Nanobody design against a plasmid stabilization protein

A loop leucine was the landmark of this site on the plasmid stabilization protein from Pseudomonadota, belonging to a hydrophobic patch bordered by charged side chains. All structures and binding changes described here were computed, not measured.

Target sequence: MRVRLSRRAETDLIEITDFIALDNSERASEFEDGLLEHAHKIAQAPLGYVERPELKKGIRSCAHGAYVIFFTIDDQGVRIERILHGARDLGSSRDSVAPRTSDAELL

Starting nanobody: QVQLVESVGGLVQPGDSLRLSCAASGPLFNYLAMAWFRQVPGKEREFVSHISSSGRTYYADSVEGRFTISRDSAKRTVYLQMNTLAPEDTAAYYCAAAFDLDYDLTDPSEYDSWGQGTLVTVSS

Structure prediction before any mutation:
């Protein structure tokens, strides 16, 4: 499948790489290249990634280091929607299994 | 879906201030854009203010300079500080939330979660 970035995801990537570049410009370029390579890997089997319907229907996610790549799938391929810091309980490649307050209330 | 609970509104006089809050349930708050809309009976919901997940703020022209939106990640709460209230600000105020994506932030259909609404009345 083809891969493209949303406008918000392009802005996310610029902000992340600008932040890294304050410390090390080579590491910022490596992050960008690594992120784009990972996005192409996602496009090889995008339906194999965890759905995040609690955020929005059709959103899937994949961990990328300390960040999470959020994406959708349409007739043109994979669209990277956001690249966000996965701080706290969502910083790993797995979601927490502990019940959330909202989930408990909906049962 | 995120559950949203607005604070109690109120009856105030012209020129008064009032602060609304909206508490969000669950751990997703830091991924959400939050907004306030208002509605007068017989009219469509009107955009008031928006705050992105990163804290960027946007205001309808009719409230810019008088209203301030803010968020508190520790309390999972968004606030609307309403200053210099006028009779035209009388409405039911609704808190709304959506995963912070590239969409028309003023369009109510872009928001997936809504509070029950809270009435603000500014006496004439």
């Amino acid at each position: 499948m083809r891969v493209r970035l949303s406008r918000r995801a392009e802005t996310d990537l610029i902000e992340i790489t600008d932040f890294i570049a304050l410390d090390n410009s080579e590491r910022a370029s490596e992050f960008e290249d690594g992120l784009l390579e990972h996005a192409h890997k996602i496009a090889q089997a995008p339906l194999g990634y965890v759905e995040r319907p609690e955020l929005k229907k059709g959103i899937r996610s994949c961990a990328h280091g300390a960040y999470v790549i959020f994406f959708t799938i349409d007739d043109q391929g994979v669209r990277i929607e956001r690249i966000l810091h996965g701080a706290r309980d969502l910083g790993s490649s797995r979601d927490s299994v502990a019940p959330r307050t909202s989930d408990a209330e909906l049962l | 879906q995120v559950q949203l609970v607005e604070s109690v509104g109120g009856l105030v006089q012209p020129g008064d201030s009032l602060r609304l809050s909206c508490a969000a349930s669950g751990p997703l708050f830091n991924y959400l854009a939050m907004a306030w809309f208002r509605q007068v009976p017989g009219k469509e919901r009107e955009f008031v203010s928006h705050i992105s997940s990163s804290g960027r703020t946007y205001y309808a022209d009719s409230v810019e300079g008088r209203f301030t939106i803010s968020r508190d990640s520790a309390k999972r709460t968004v606030y609307l500080q309403m200053n210099t209230l006028a009779p035209e600000d009388t409405a039911a105020y609704y808190c709304a939330a959506a995963f912070d994506l590239d969409y028309d932030l003023t369009d109510p259909s872009e928001y997936d979660s809504w509070g029950q609404g809270t009435l603000v009345t500014v006496s004439s």

Numbering runs sequentially along each chain, without an antibody scheme. Initially, the binder's L28, Y31 and F99 surrounded that leucine, target L55, while binder R56, D100 and D112 formed salt bridges. Each variant was built on the baseline, the best design up to that point.

Variant 1. Our model estimated that L28V/F99L diminished binding. The pose shifted, and both smaller side chains covered less of the target: V28 in CDR1 kept L55 but lost E54, while L99 in CDR3 kept L55, I59 and F70 but lost K56.

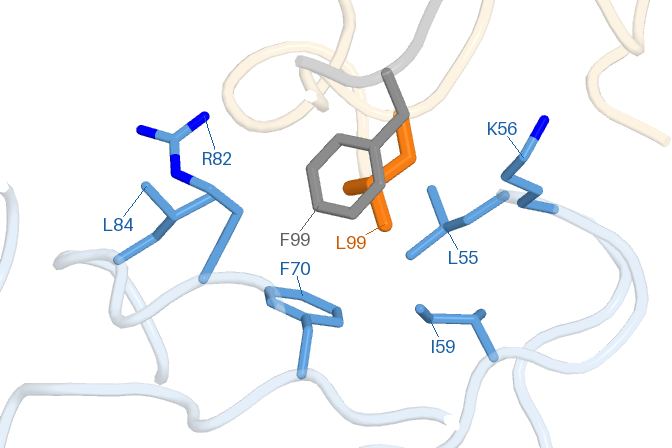
F99L near target L55, K56, I59 and F70, with the old side chain gray, the new one orange and target residues blue. In every panel, a dashed line is a polar contact in that particular model; only those that persist from model to model count as bonds in the text.

Variant 2. For F99M/L101W, we expected much weaker binding than the baseline's. No reliable pose emerged. In CDR3, L101 had lain against target K56 and E81, so tryptophan may have been too bulky, although the loss of the F99 ring could also have been responsible.

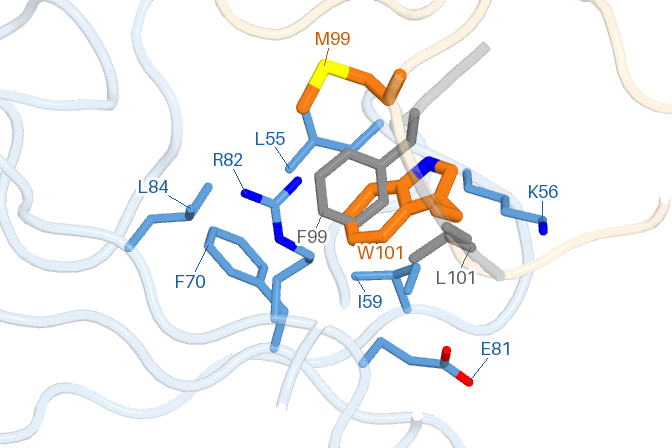
F99M/L101W with target L55, K56, F70 and E81.

Variant 3. Carrying L101F/D102S, the binder was predicted to be severely impaired. The model could not place it with confidence. A larger residue at 101 again accompanied failure, but the same variant removed an aspartate that had rested against target R8.

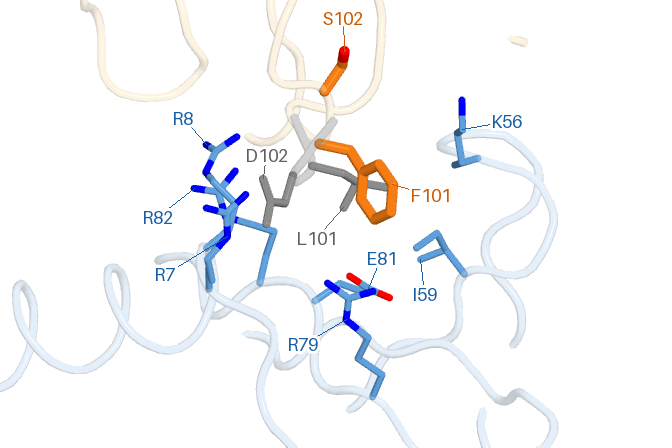
L101F/D102S with target R7, R8, K56 and E81.

Variant 4. No appreciable effect on affinity was expected from L28E/L101G. In a shifted pose, E28 formed a salt bridge with target R52 but approached the like-charged E54. G101 gave up leucine's packing yet kept the backbone hydrogen bond to target R8, and binder D112 lost its bridge to target K56. Gains and losses may have cancelled, and the baseline stayed.

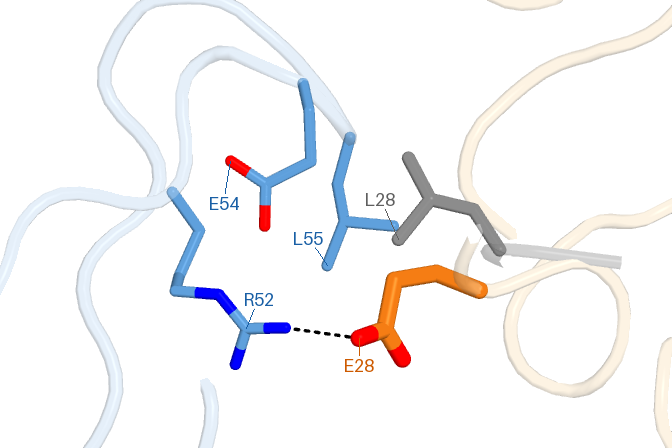
L28E near target R52, E54 and L55, with the old binder laid onto the new pose.

Variant 5. The modelled affinity of D100N was far lower than the baseline's. This CDR3 aspartate had bridged target R8 and R82, and the asparagine version had no dependable pose. Since asparagine keeps the size but removes the charge, the arginine pair probably required an anion.

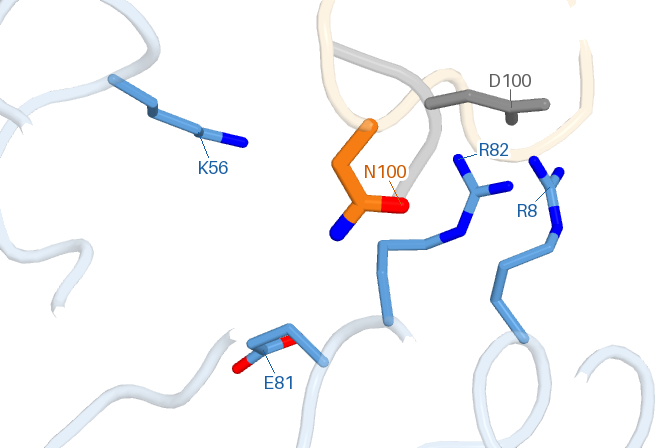
D100N with target R8 and R82.

Variant 6. Our model estimated that Y31F/F99P greatly diminished binding. Binder Y31 had contacted target L55, F70, L84 and L90, sharing the patch with F99. Without a credible pose, the missing hydroxyl could not be separated from proline's loss of the aromatic ring and constraint on the backbone.

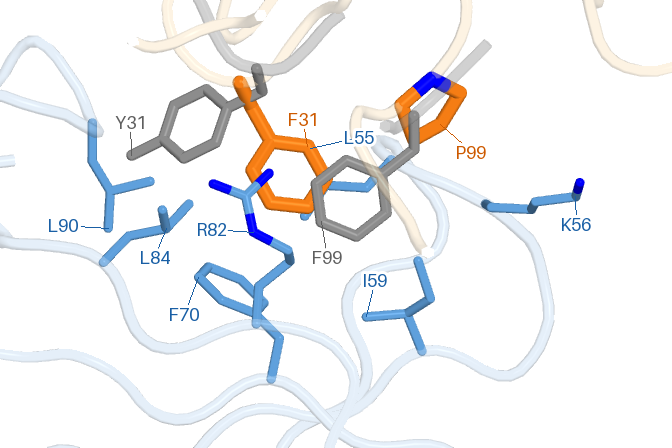
Y31F/F99P with target L55, F70, L84 and L90.

Variant 7. For F99M/D100R, we expected binding far below the baseline's. Its placement was uncertain. Arginine put a positive charge where aspartate had paired with target R8 and R82, suggesting repulsion, while methionine removed the neighboring ring.

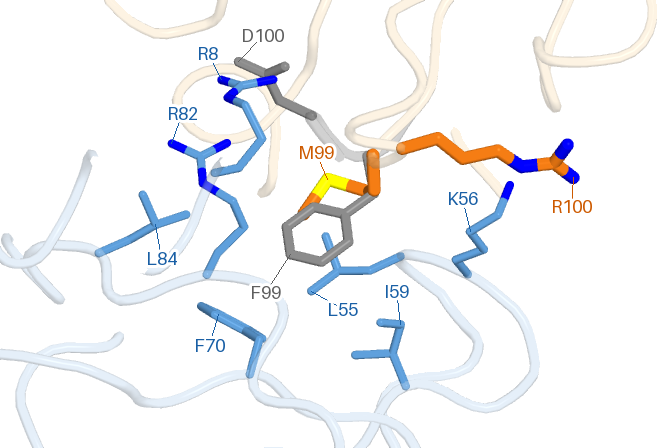
F99M/D100R near target R8, L55 and R82, with the variant laid onto the earlier design's pose.

Variant 8. Carrying R56N, the binder was predicted to be badly impaired. No convincing complex formed. This CDR2 arginine had made a salt bridge with E15 on a target helix, which a short, neutral asparagine could not reproduce.

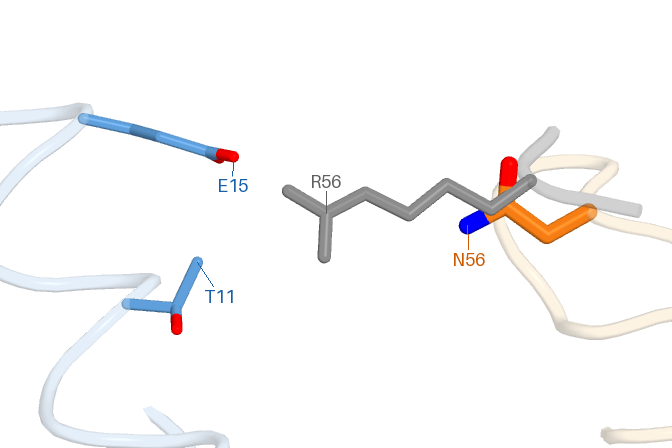
R56N with target T11 and E15.

Variant 9. The computed effect of R56K/F99R on affinity was strongly detrimental. The pose was again unresolved. Lysine preserved the charge facing target E15, but arginine at 99 brought a charge to the hydrophobic patch, beside target K56. This pairing left lysine's own suitability unknown.

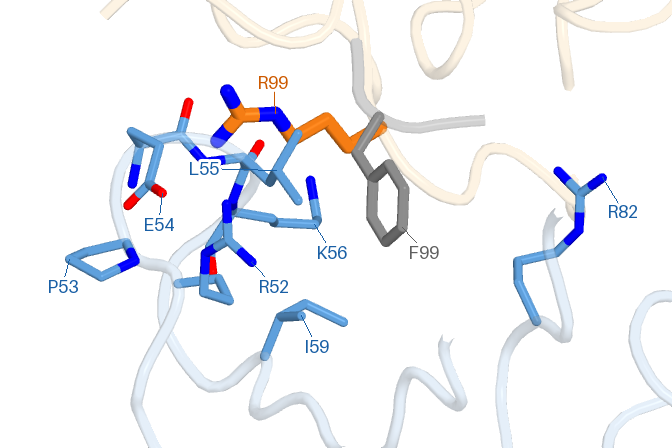
F99R near target L55, K56 and I59, with the variant laid onto the earlier design's pose.

Variant 10. The predicted affinity of L28P was higher, and it became the baseline. The pose shifted as position 28 left target E54 and L55 for D89. Binder P27 now met E54, the N30 backbone hydrogen-bonded to target R88, and Y31 bonded to the backbone of target H85. Proline's rigidity may have favored this arrangement of CDR1.

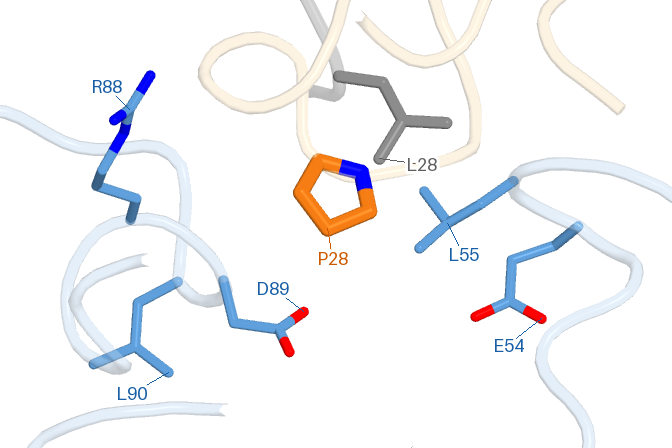
L28P with target E54, L55 and D89.

Variant 11. Our model estimated that L32F/S54D boosted binding, and both replacements were carried forward. Neither original residue had touched the target consistently. F32 in CDR1 now reached target L55, and D54 in CDR2 formed salt bridges with target R8, R82 and R88. Binder Y31 traded bonds to the target backbone for one to the D89 side chain. Both replacements suited their surroundings, but their contributions were not separated.

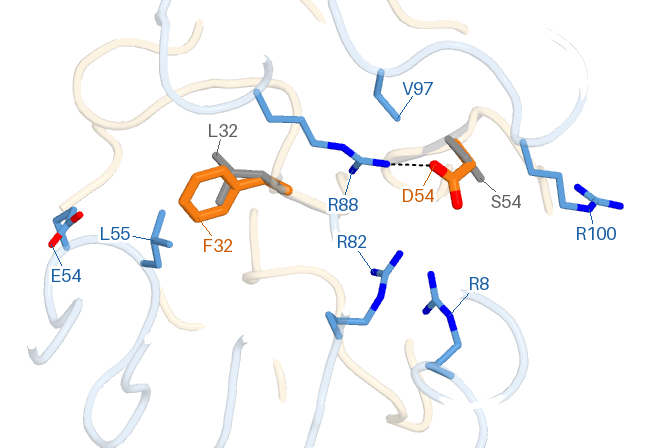
L32F/S54D with target R8, L55, R82 and R88.

Variant 12. For N30S/F99V, we expected much weaker binding than the new baseline's. S30 preserved the contacts with target R88 and added a hydrogen bond. V99, however, held only target L55, losing K56, I59 and F70, which made it the likelier cause. The pose moved, and binder D54 lost target R82.

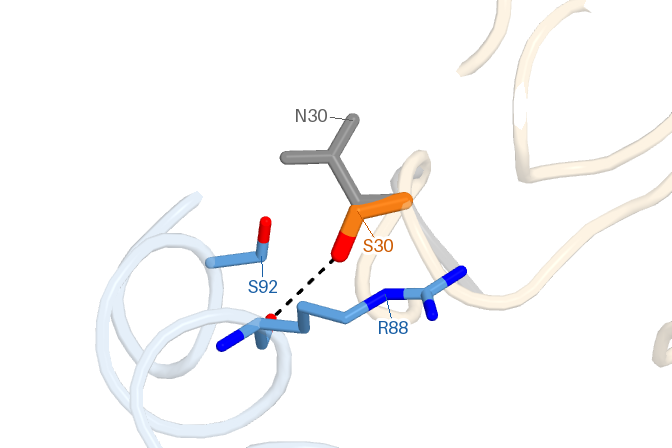
N30S near target R88 and S92, with the old binder laid onto the new pose.

Variant 13. Carrying P28R, the binder was heavily impaired in predicted binding. Arginine gained salt bridges with target E54 and D89 and a hydrogen bond to S92, but approached the positive R52. The pose shifted, and binder D54 lost target R8. The new polar contacts apparently did not repay these costs and the loss of proline.

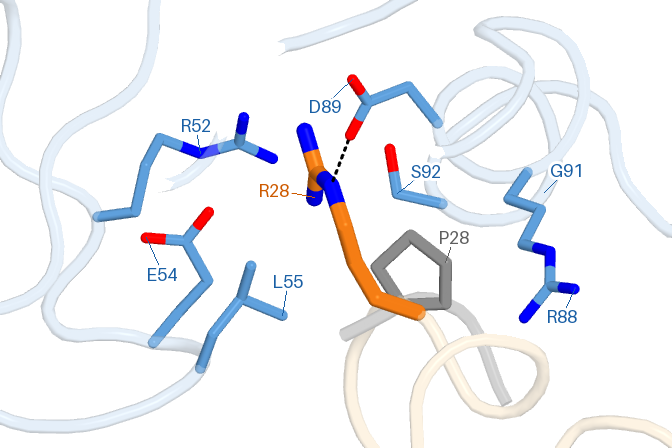
P28R with target R52, E54, D89 and S92.

Variant 14. The expected effect of F99L/D102R on affinity was very unfavorable. L99 fell short of target F70, and R102 forfeited the salt bridges that aspartate by then made with target R7 and R79. Binder D54 also lost target R8 and R82. Both reduced packing and an extra cation among arginines plausibly contributed.

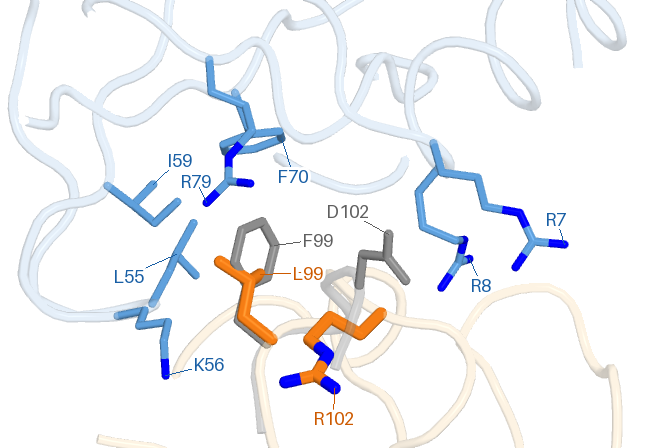
F99L/D102R with target R7, F70 and R79.

Variant 15. The modelled affinity of A98V/L101G was higher, making it the baseline. V98 in CDR3 only grazed target K56, where alanine had made no lasting contact. G101 shed leucine's packing but retained the backbone bond to target R8. The pose shifted, and binder G26 gained hydrogen bonds to target S92 and S93, although the salt bridges from binder D54 to R8 and D102 to R7 lapsed. The benefit may have come from this repositioning, with neither replacement isolated.

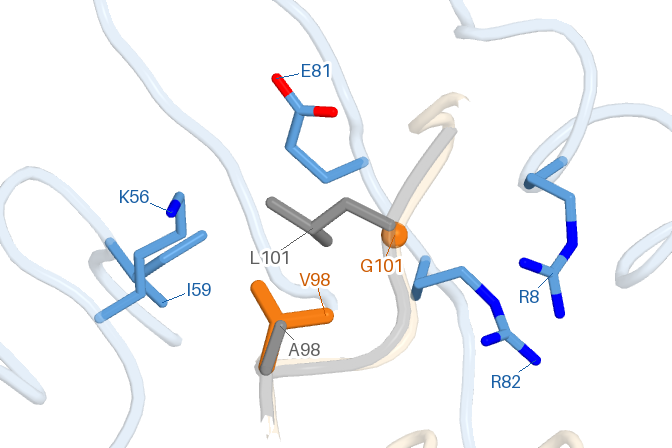
A98V/L101G with target R8, K56, I59 and E81.

Variant 16. Our model estimated that P28E/F32H sharply diminished binding. Proline had lain against target D89, G91 and S92, whereas glutamate paired with R52, close to the like-charged E54. The more polar H32 made only marginal contact with target E54 and L55. The pose shifted, and binder G26 lost its hydrogen bonds.

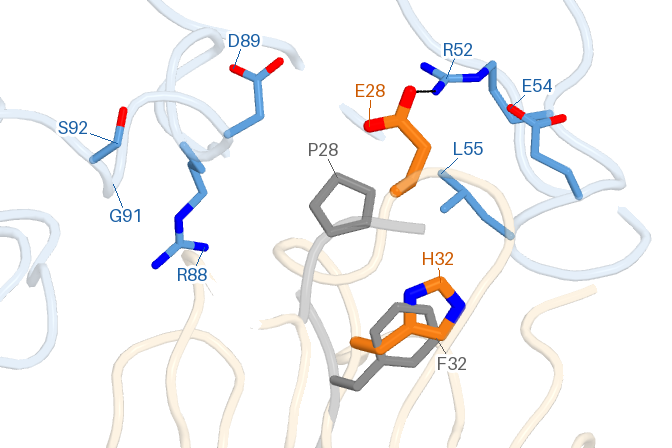
P28E/F32H with target R52, E54, L55 and D89.

Variant 17. For P28D/R56L, we expected far weaker binding than the baseline's. D28 met the same mixed charges at target R52 and E54, while leucine abandoned the bridge to target E15. In the altered pose, binder G26 again lost its bonds, and binder D54 sat unfavorably near target D12.

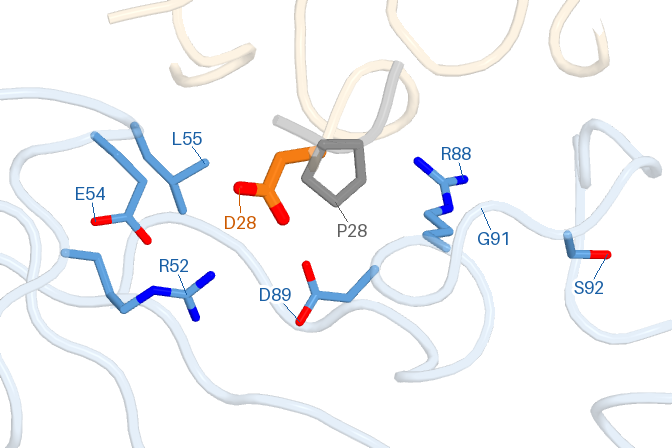
P28D with target R52, E54, L55 and D89.

Variant 18. Carrying P27V/D112S, the binder was predicted to be greatly impaired. V27 lost proline's contact with target E54, and S112 in CDR3 gave up the salt bridge to target K56. The binder moved and gained backbone bonds to target L55 and K56, which apparently did not offset these losses and that of the G26 bonds.

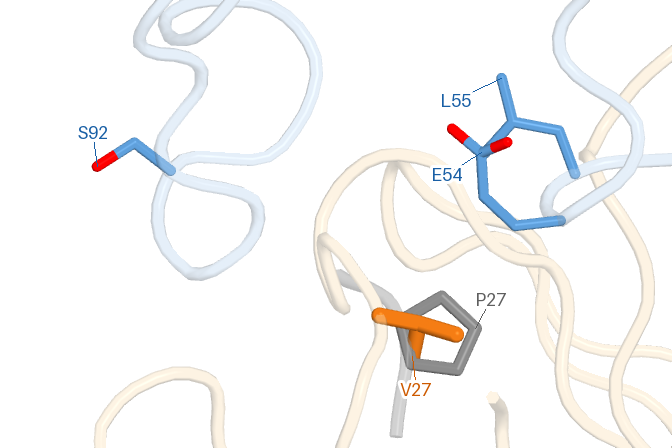
P27V with target E54, L55 and S92.

The best design was variant 15, carrying L28P/L32F/S54D/A98V/L101G. It had a confidently modelled interface and far better predicted binding than the start.

Final sequence: QVQLVESVGGLVQPGDSLRLSCAASGPPFNYFAMAWFRQVPGKEREFVSHISSDGRTYYADSVEGRFTISRDSAKRTVYLQMNTLAPEDTAAYYCAAVFDGDYDLTDPSEYDSWGQGTLVTVSS

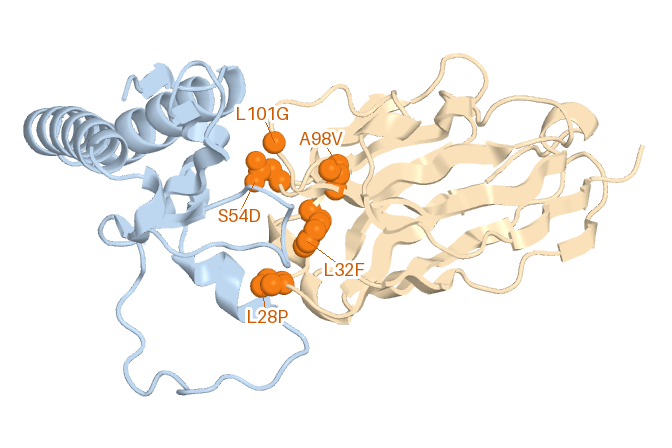
The final complex, with the target pale blue, the binder pale orange and side chains differing from the start as orange spheres.

The predictions favored aromatic cover for the patch around target L55, supplied by binder Y31, F32 and F99. Every variant replacing F99 fared worse, though each also carried a second replacement. They also favored complementary charges around the patch, most clearly aspartate at binder 100 for target R8 and R82, and arginine at binder 56 for target E15. With support only from paired replacements, aspartates at binder 54, 102 and 112 suited target R88, R79 and K56, respectively.

In CDR1, the model preferred proline at 28, in a pose that ultimately let the binder backbone bond to target R88, S92 and S93. At binder 101, the backbone bond to target R8 needed no side chain, and glycine served. The changes to avoid, on these predictions, were bulky aromatics at 101, loss of the ring at 99, neutralizing or reversing the paired charges, and exchanging P28 for a charged residue, even one that gained a salt bridge.